# Side-chain substitutions in a minibinder against a phospholipid/glycerol acyltransferase

The binder covered a largely hydrophobic surface of a phospholipid/glycerol acyltransferase from Pseudomonadota, formed by helices and neighboring loops. The design was a 70-residue minibinder that met this surface with two helices. All structures and effects described here came from computational prediction, and none was measured in the laboratory.

Target sequence: MGLLRTPARLALRLLGWRLLDLPARPDKAVVLGYPHTSNWDFPLCLLALAALELDAHWAGKDTLFRPPFGALMRGLGGIPVNRREPTGFVTRIAAAFSRQPRFNLVIAPEGTRSLREGWKSGFYRIAMEAEVPVILGTIDYGRRELGLMACIHLTGDEDADMARIAAHYSDRRGLHPELASPVRLL

Starting binder sequence: MSEDFRRNLKRLERAMRIAIDLAAEVKAKLDSTSSPKEKEMYARQLRTIYKAQRILKFLIDMMKFMAAMQ

Predicted starting complex, target first:
């Protein structure tokens, strides 16, 4: 959305946020959002996408798509997630990546805003199956920085890949830092 | 409504007031200049500020919606 880039950047500046971007972006990526500990992260995520001109879909809880707001949420790029069928979601999204020359999907890998023992593996499985990189996105309330930190190409060595990812996130604080799940696969 | 939501709403409302004041400042410059180049520049800035106000309003409305969902 080129028309929204400059106004979104102005809004971010007025709110006191610094925008992070990559020097170059791939055409297709899974984009992580972490830490995700607050409902506030969603409108900030949408603002960041507009400010970056990042045309992305995002995975959201079914309740966000209830009438009358369903059409609005889908129009903003939302894809409802059936949490009871997680394997089907991975397969459908990997297929969507293969069908499109440009496709980005924002995922909050924790799966919830509450503290868990680690991350769900859906983002990892999608990126591996679709053969796309993982962009490390953040909303850091401590520094008031949001956006894109790094682009990681997964190797299939889960421990090594997650250690690299964890290093990028080590100092990032969500709105409720005590609710941020550790950076490791469940 | 939690304390975090109240603080964030106040920040959004403050940003909106600043955006309103900024628009008034740019409008005054637009009205006072005779330079066609400057008129075009200030008009573009003003449109950007109005769009930022719409974005801030959307964020305020989304905040209220999400607070009601808690």
């Amino acid at each position: 959305m080129g028309l929204l880039r400059t106004p979104a950047r102005l809004a971010l500046r007025l709110l006191g946020w610094r925008l992070l971007d990559l020097p170059a972006r791939p055409d297709k990526a899974v984009v992580l959002g972490y830490p995700h500990t607050s409902n506030w992260d969603f409108p900030l995520c949408l603002l960041a996408l507009a400010a970056l001109e990042l045309d992305a879909h995002w995975a959201g809880k079914d309740t966000l798509f209830r009438p009358p707001f369903g059409a609005l949420m889908r129009g903003l790029g939302g894809i409802p997630v059936n949490r009871r069928e997680p394997t089907g979601f991975v397969t459908r999204i990997a297929a969507a990546f293969s069908r499109q020359p440009r496709f980005n999907l924002v995922i909050a890998p924790e799966g919830t805003r509450s503290l868990r023992e680690g991350w769900k593996s859906g983002f990892y499985r999608i990126a591996m199956e679709a053969e796309v990189p993982v962009i490390l996105g953040t909303i850091d309330y401590g520094r008031r920085e949001l956006g894109l930190m790094a682009c990681i190409h997964l190797t299939g060595d889960e421990d090594a890949d997650m250690a690299r990812i964890a290093a990028h996130y080590s100092d990032r604080r969500g709105l409720h830092p005590e609710l941020a799940s550790p950076v490791r696969l469940l | 409504m939690s304390e975090d939501f109240r603080r964030n709403l106040k920040r959004l409302e403050r940003a909106m007031r600043i955006a309103i004041d900024l628009a008034a400042e740019v409008k005054a410059k637009l009205d006072s200049t005779s330079s066609p180049k400057e008129k075009e520049m200030y008009a573009r800035q003003l449109r950007t500020i109005y769009k930022a106000q719409r974005i801030l309003k959307f964020l305020i409305d989304m905040m209220k919606f999400m607070a009601a969902m808690q």

At the start, binder helix 1 lay against target L14, L15, N39 and W40, with its N-terminal end near L175 and H176. Helix 2 ran from target T6 and P7 to F42, P43, L46 and F69. Each trial tested one substitution in the template, the best design up to that point.

## F69, W40 and the target's N-terminal helix

In trial 1, F65->V left predicted binding essentially unchanged. Binder F65, late in helix 2, had rested against target F69. The smaller valine kept that contact and binder M69 also reached F69, possibly making up for the missing ring. The starting design remained the template.

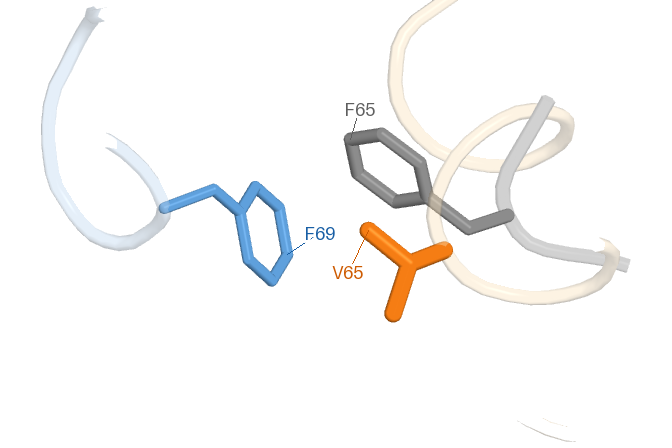
F65->V beside target F69, with the old side chain in gray, the new one in orange and target residues in blue. Here and below, any dashes link polar atoms that lie close in one sampled model; the text counts only contacts that most of the models share.

Trial 2, N8->D, was strongly disfavored by the calculation. Binder N8 in helix 1 had contacted target W40, whereas the variant could not be placed reliably on the target. Aspartate is close to asparagine in size, so the likely cost was a negative charge partly shielded from water beside the indole ring.

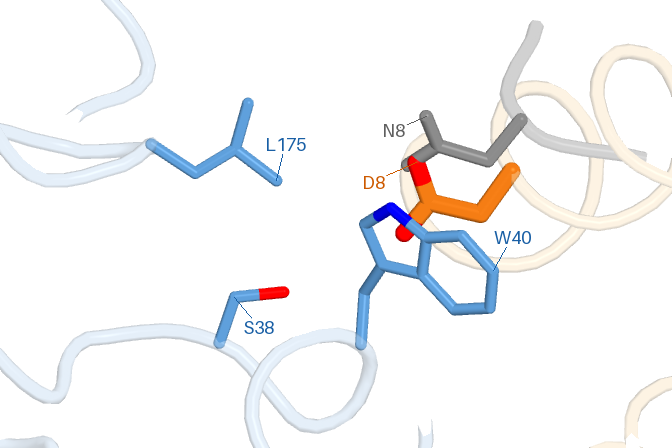
N8->D with target S38, W40 and L175.

With A15->W in trial 3, the modelled interface deteriorated sharply. Binder A15 in helix 1 had nestled against target L14 and L15, and the variant had no dependable binding geometry. A space suited to a methyl group probably could not hold tryptophan.

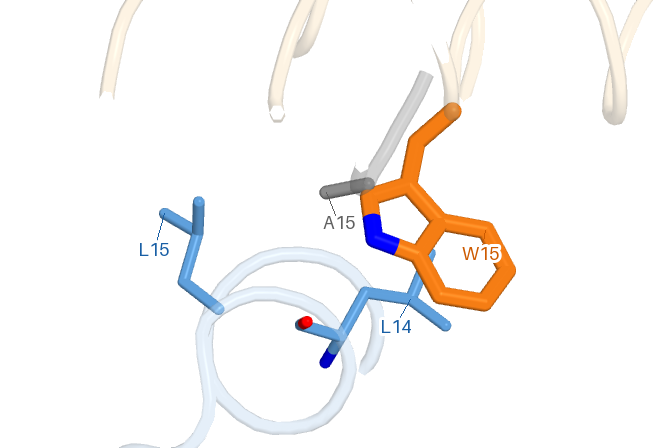
A15->W with target L14 and L15.

A52->I in trial 4 made predicted binding much weaker. Binder A52 in helix 2 had fitted against target P7 and L10; with isoleucine, the binder's position became uncertain. Both residues are nonpolar, which suggested that the added, branched bulk kept the helices apart.

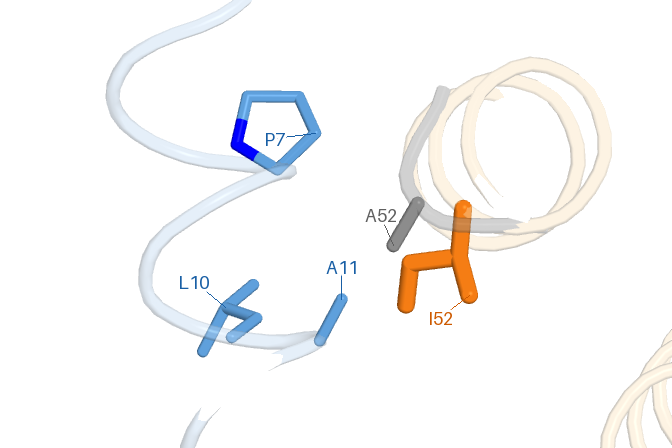
A52->I with target P7, L10 and A11.

## Around W40 and L175

In trial 5, N8->L was predicted to stabilize the complex, and it entered the template. Leucine grazed target W40 more lightly than asparagine had. Elsewhere, binder L59 gained target L47 and binder M66 gained W40, while binder L12 lost W40. Together with trial 2, this suggested that the site preferred a nonpolar side chain, although the benefit may have come through repacking nearby.

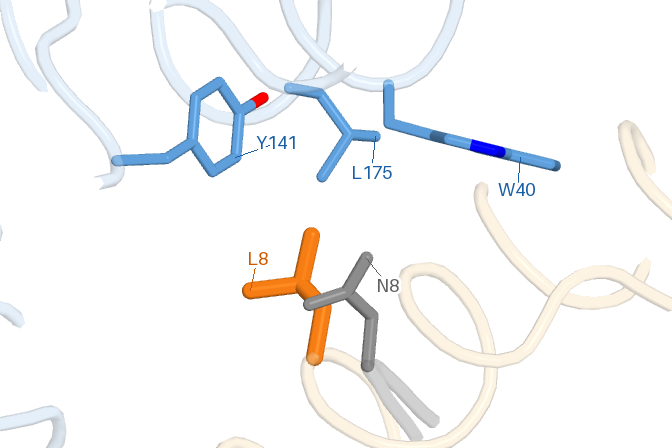
N8->L with target W40, Y141 and L175.

Trial 6, D4->I, was predicted to bind far more weakly. Binder D4, near the start of helix 1, had leaned on target L175 and in the starting design had hydrogen-bonded to H176. The variant yielded no trustworthy complex. Isoleucine cannot form that side-chain bond, which may explain the loss.

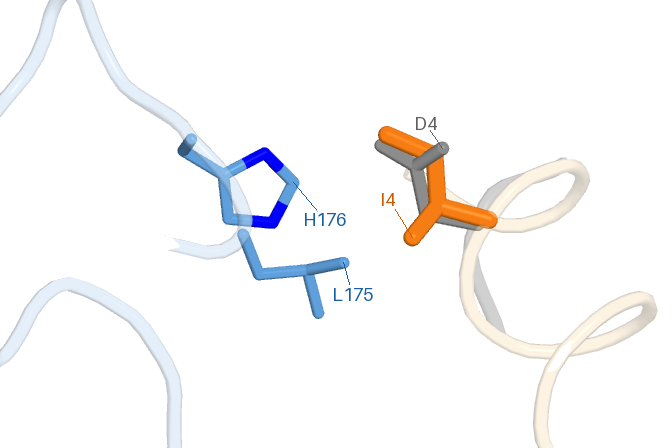
D4->I, overlaid on the earlier design's pose, with target L175 and H176.

The calculation favored A67->E in trial 7, and the substitution was carried forward. Both alanine and glutamate at this position, near the end of helix 2, only brushed target W40, so the contacts did not explain the gain. A charged side chain may have suited a partly exposed edge of the interface.

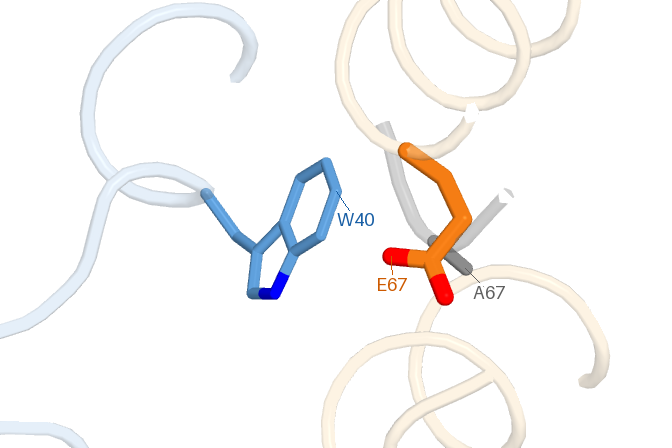
A67->E with target W40.

## L14, L15 and P7

In trial 8, A15->S was predicted to destabilize the complex severely. Alanine's contacts with target L14 and L15 gave way to an ill-defined binding mode. Serine is only a little larger, but it brings a hydroxyl between leucines and is a poorer helix former. Read with trial 3, this indicated a need for a residue both small and nonpolar.

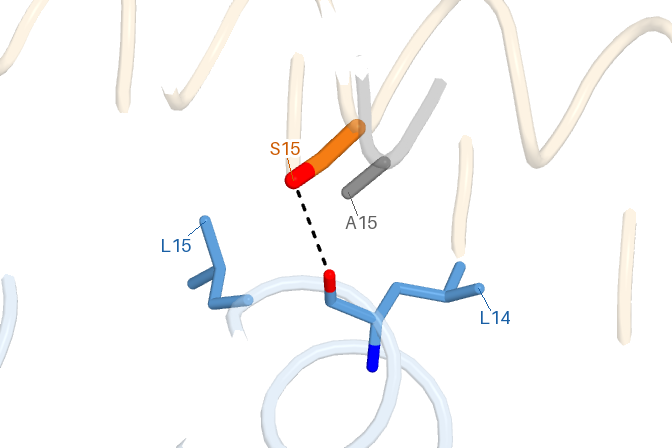
A15->S with target L14 and L15.

K51->F in trial 9 gave weaker predicted binding. Lysine and phenylalanine at this helix 2 position both contacted target P7, so the ring found no new partner, and the distant contact of binder M66 with target W40 disappeared. Lysine may have been better suited because its carbon chain can cover proline while its charge stays in water.

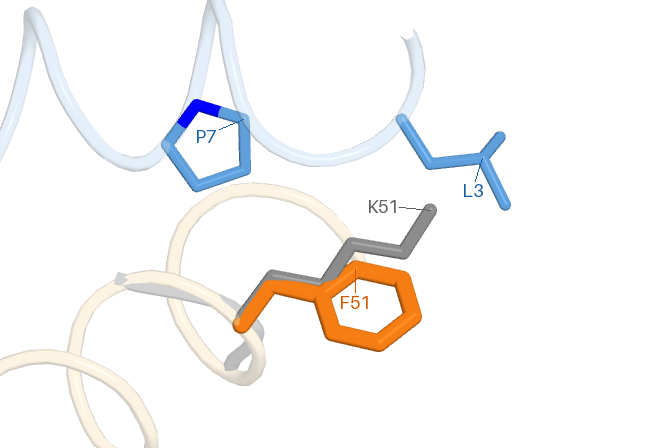
K51->F with target L3 and P7.

## The patch from F42 to F69

Trial 10, M62->R, was heavily disfavored by the calculation. Binder M62 in helix 2 had sat among target F42, P43 and L46, and no reliable arrangement emerged with arginine. Burying a positive charge in this nonpolar patch was the probable penalty.

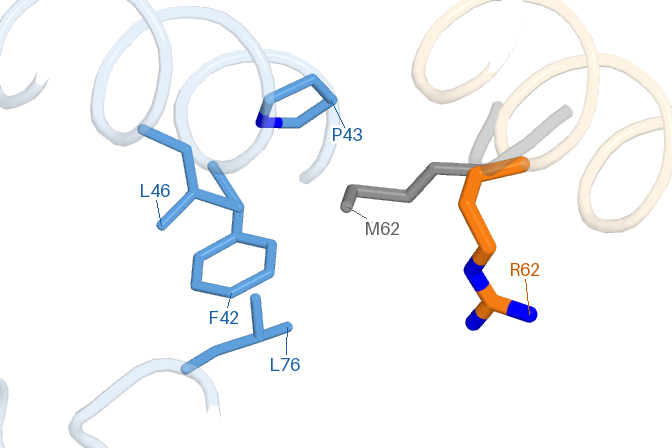
M62->R, overlaid on the earlier design's pose, with target F42, P43, L46 and L76.

Trial 11 applied F65->V to the template now carrying L8 and E67, and the modelled interface deteriorated. Unlike phenylalanine, valine failed to hold contact with target F69, and binder M62 lost target L46. No compensating contact from binder M69 appeared. The contrast with trial 1 showed that a substitution's effect could depend on the rest of the design.

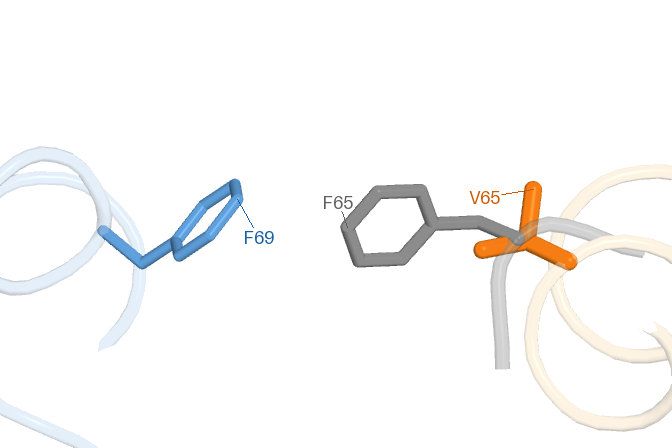
F65->V with target F69.

With M62->F in trial 12, the binder was predicted to bind more tightly and became the template. Phenylalanine retained methionine's partners, target F42, P43 and L46, and extended to L64, F69 and M73. Binder F58 also gained target L72, and binder M63 gained P43. The broad ring apparently filled this hydrophobic hollow more completely, consistent with the poor result for arginine.

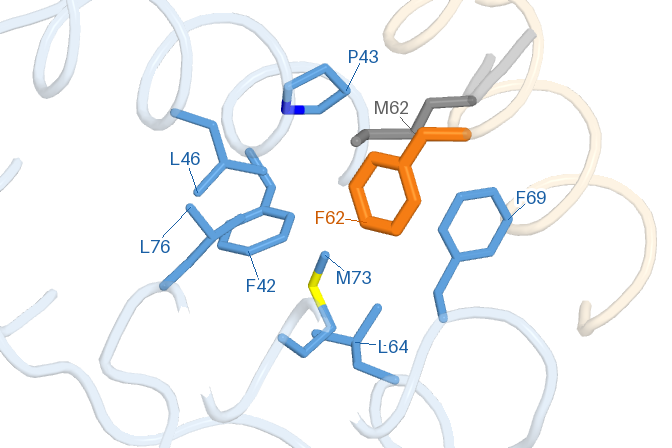
M62->F with target F42, P43, L46, L64, F69, M73 and L76.

## The target's N-terminal helix and the rim at W40

I55->L in trial 13 was disfavored by the calculation. Binder I55 in helix 2 had contacted target P7 and A8; leucine kept both and added L4. Wider contact thus did not bring stronger predicted binding. Isoleucine's branching may have fitted better, but the contacts alone did not account for the result.

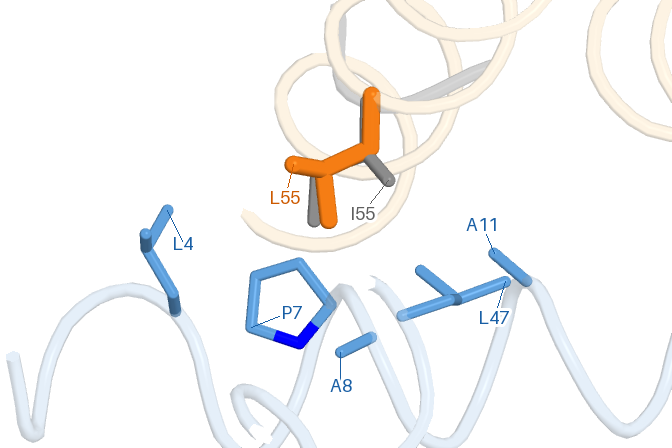
I55->L with target L4, P7, A8, A11 and L47.

In trial 14, E67->M made predicted binding far weaker. Glutamate's glancing contact with target W40 was not maintained by methionine. Binder D4 also lost W40, binder L59 lost target L47, and binder F62 lost target L46, suggesting a shift across the interface. Glutamate had now outperformed both alanine and methionine, pointing to a role for its charge or polarity, though no polar partner was evident.

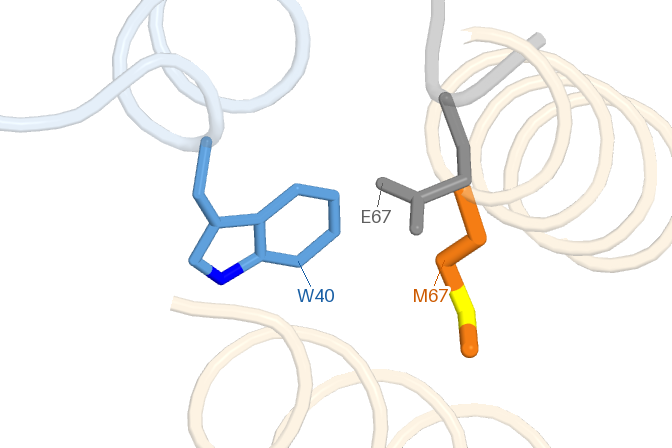
E67->M with target W40.

The modelled interface improved with L12->Y in trial 15, and the template was updated. Tyrosine in helix 1 contacted target L15 as leucine had, while binder M66 lost target F42. No new contact explained the gain, although the larger ring may have covered L15 more fully.

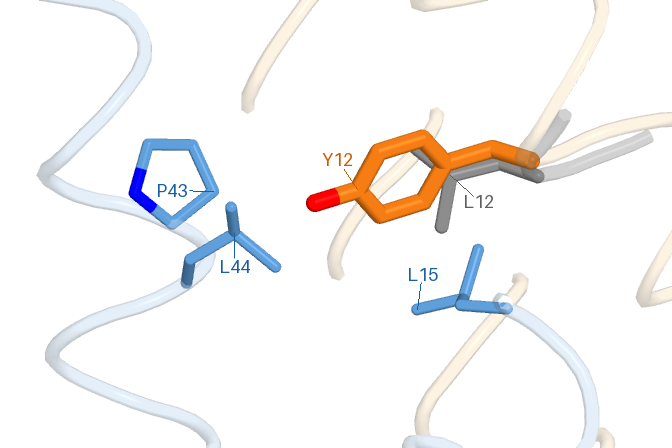
L12->Y with target L15, P43 and L44.

Trial 16, A19->M, was predicted to destabilize the complex greatly. Binder A19, a turn beyond A15 in helix 1, had only skimmed target L14, yet the variant had no well-defined placement. Methionine may have crowded L14 or disturbed the packing of the binder's own helices.

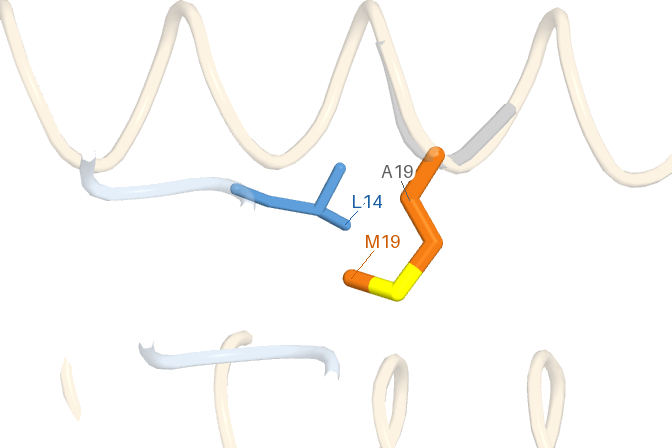
A19->M, overlaid on the earlier design's pose, with target L14.

Q70->V in trial 17 had no appreciable effect on predicted binding and was not retained. Binder Q70, the C-terminal residue beyond helix 2, had made marginal contact with target W40, and valine made no lasting contact. The terminus seemed to contribute little.

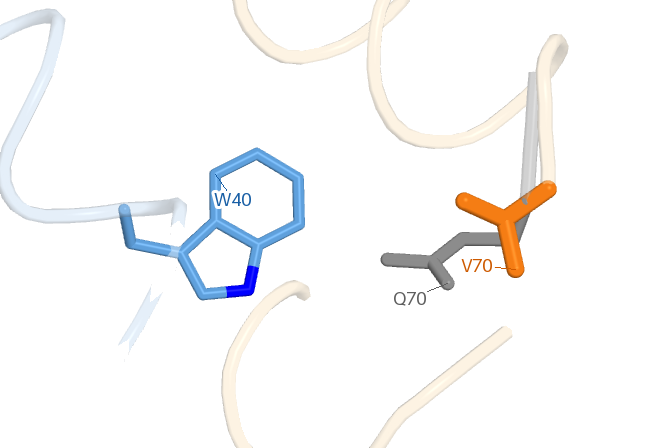
Q70->V with target W40.

In trial 18, the calculation was indifferent to I49->Y, and the template stayed as it was. Binder I49 in helix 2 had just reached target L10. Tyrosine lay more firmly against it, and binder F62 gained target L72 and L76. As in trial 13, extra contacts brought no advantage.

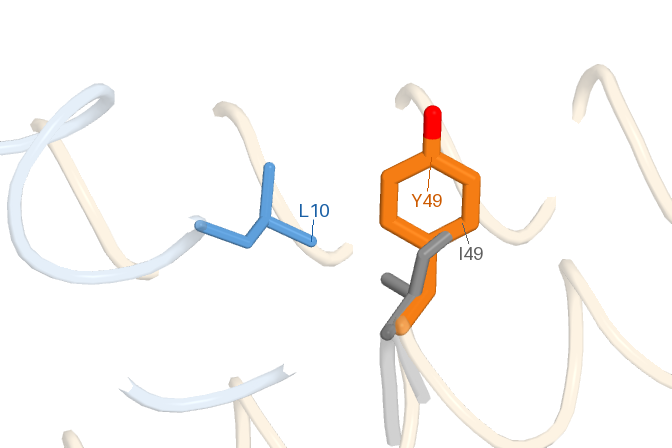
I49->Y with target L10.

## The complex as a whole

The best design came from trial 15 and carried N8->L/L12->Y/M62->F/A67->E. Its predicted binding was much stronger than that of the starting design, and its interface was modelled with confidence.

Final binder sequence: MSEDFRRLLKRYERAMRIAIDLAAEVKAKLDSTSSPKEKEMYARQLRTIYKAQRILKFLIDFMKFMEAMQ

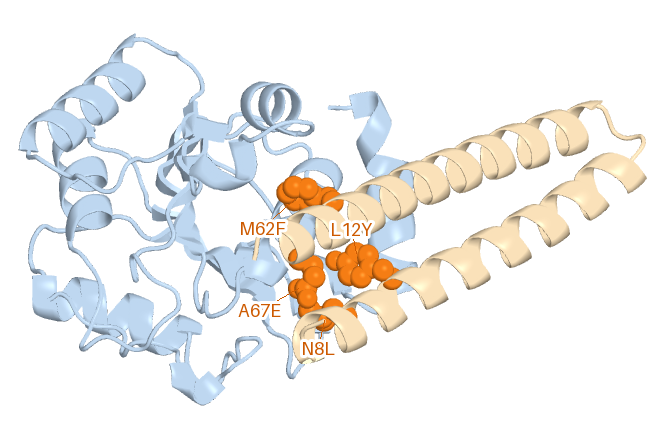
The whole final complex, with the target in pale blue, the binder in pale orange and the side chains that differ from the start as orange spheres.

## What the predictions favored on this surface

The predictions favored large hydrophobic side chains where the target offered room. Binder F62 occupied the hollow formed by target F42, P43, L46, L64, F69 and M73, and F65 was preferred over valine beside target F69 in the later template. In helix 1, nonpolar L8 suited target W40 and aromatic Y12 suited target L15. Binder F5, F58, L59, M63 and M66 added to the hydrophobic face but were not varied.

Along the target's N-terminal helix, the calculation favored close fit: alanine at binder positions 15, 19 and 52, and isoleucine at 55. At the margins it preferred charged binder residues, namely D4 by target H176, K51 over target P7 and E67 beside target W40. Binder positions 49 and 70 tolerated the substitutions tried.

The predictions argued against charge at binder positions 8 and 62, added bulk at the three alanines, a hydroxyl at position 15, and hydrophobic replacements for D4, K51 or E67.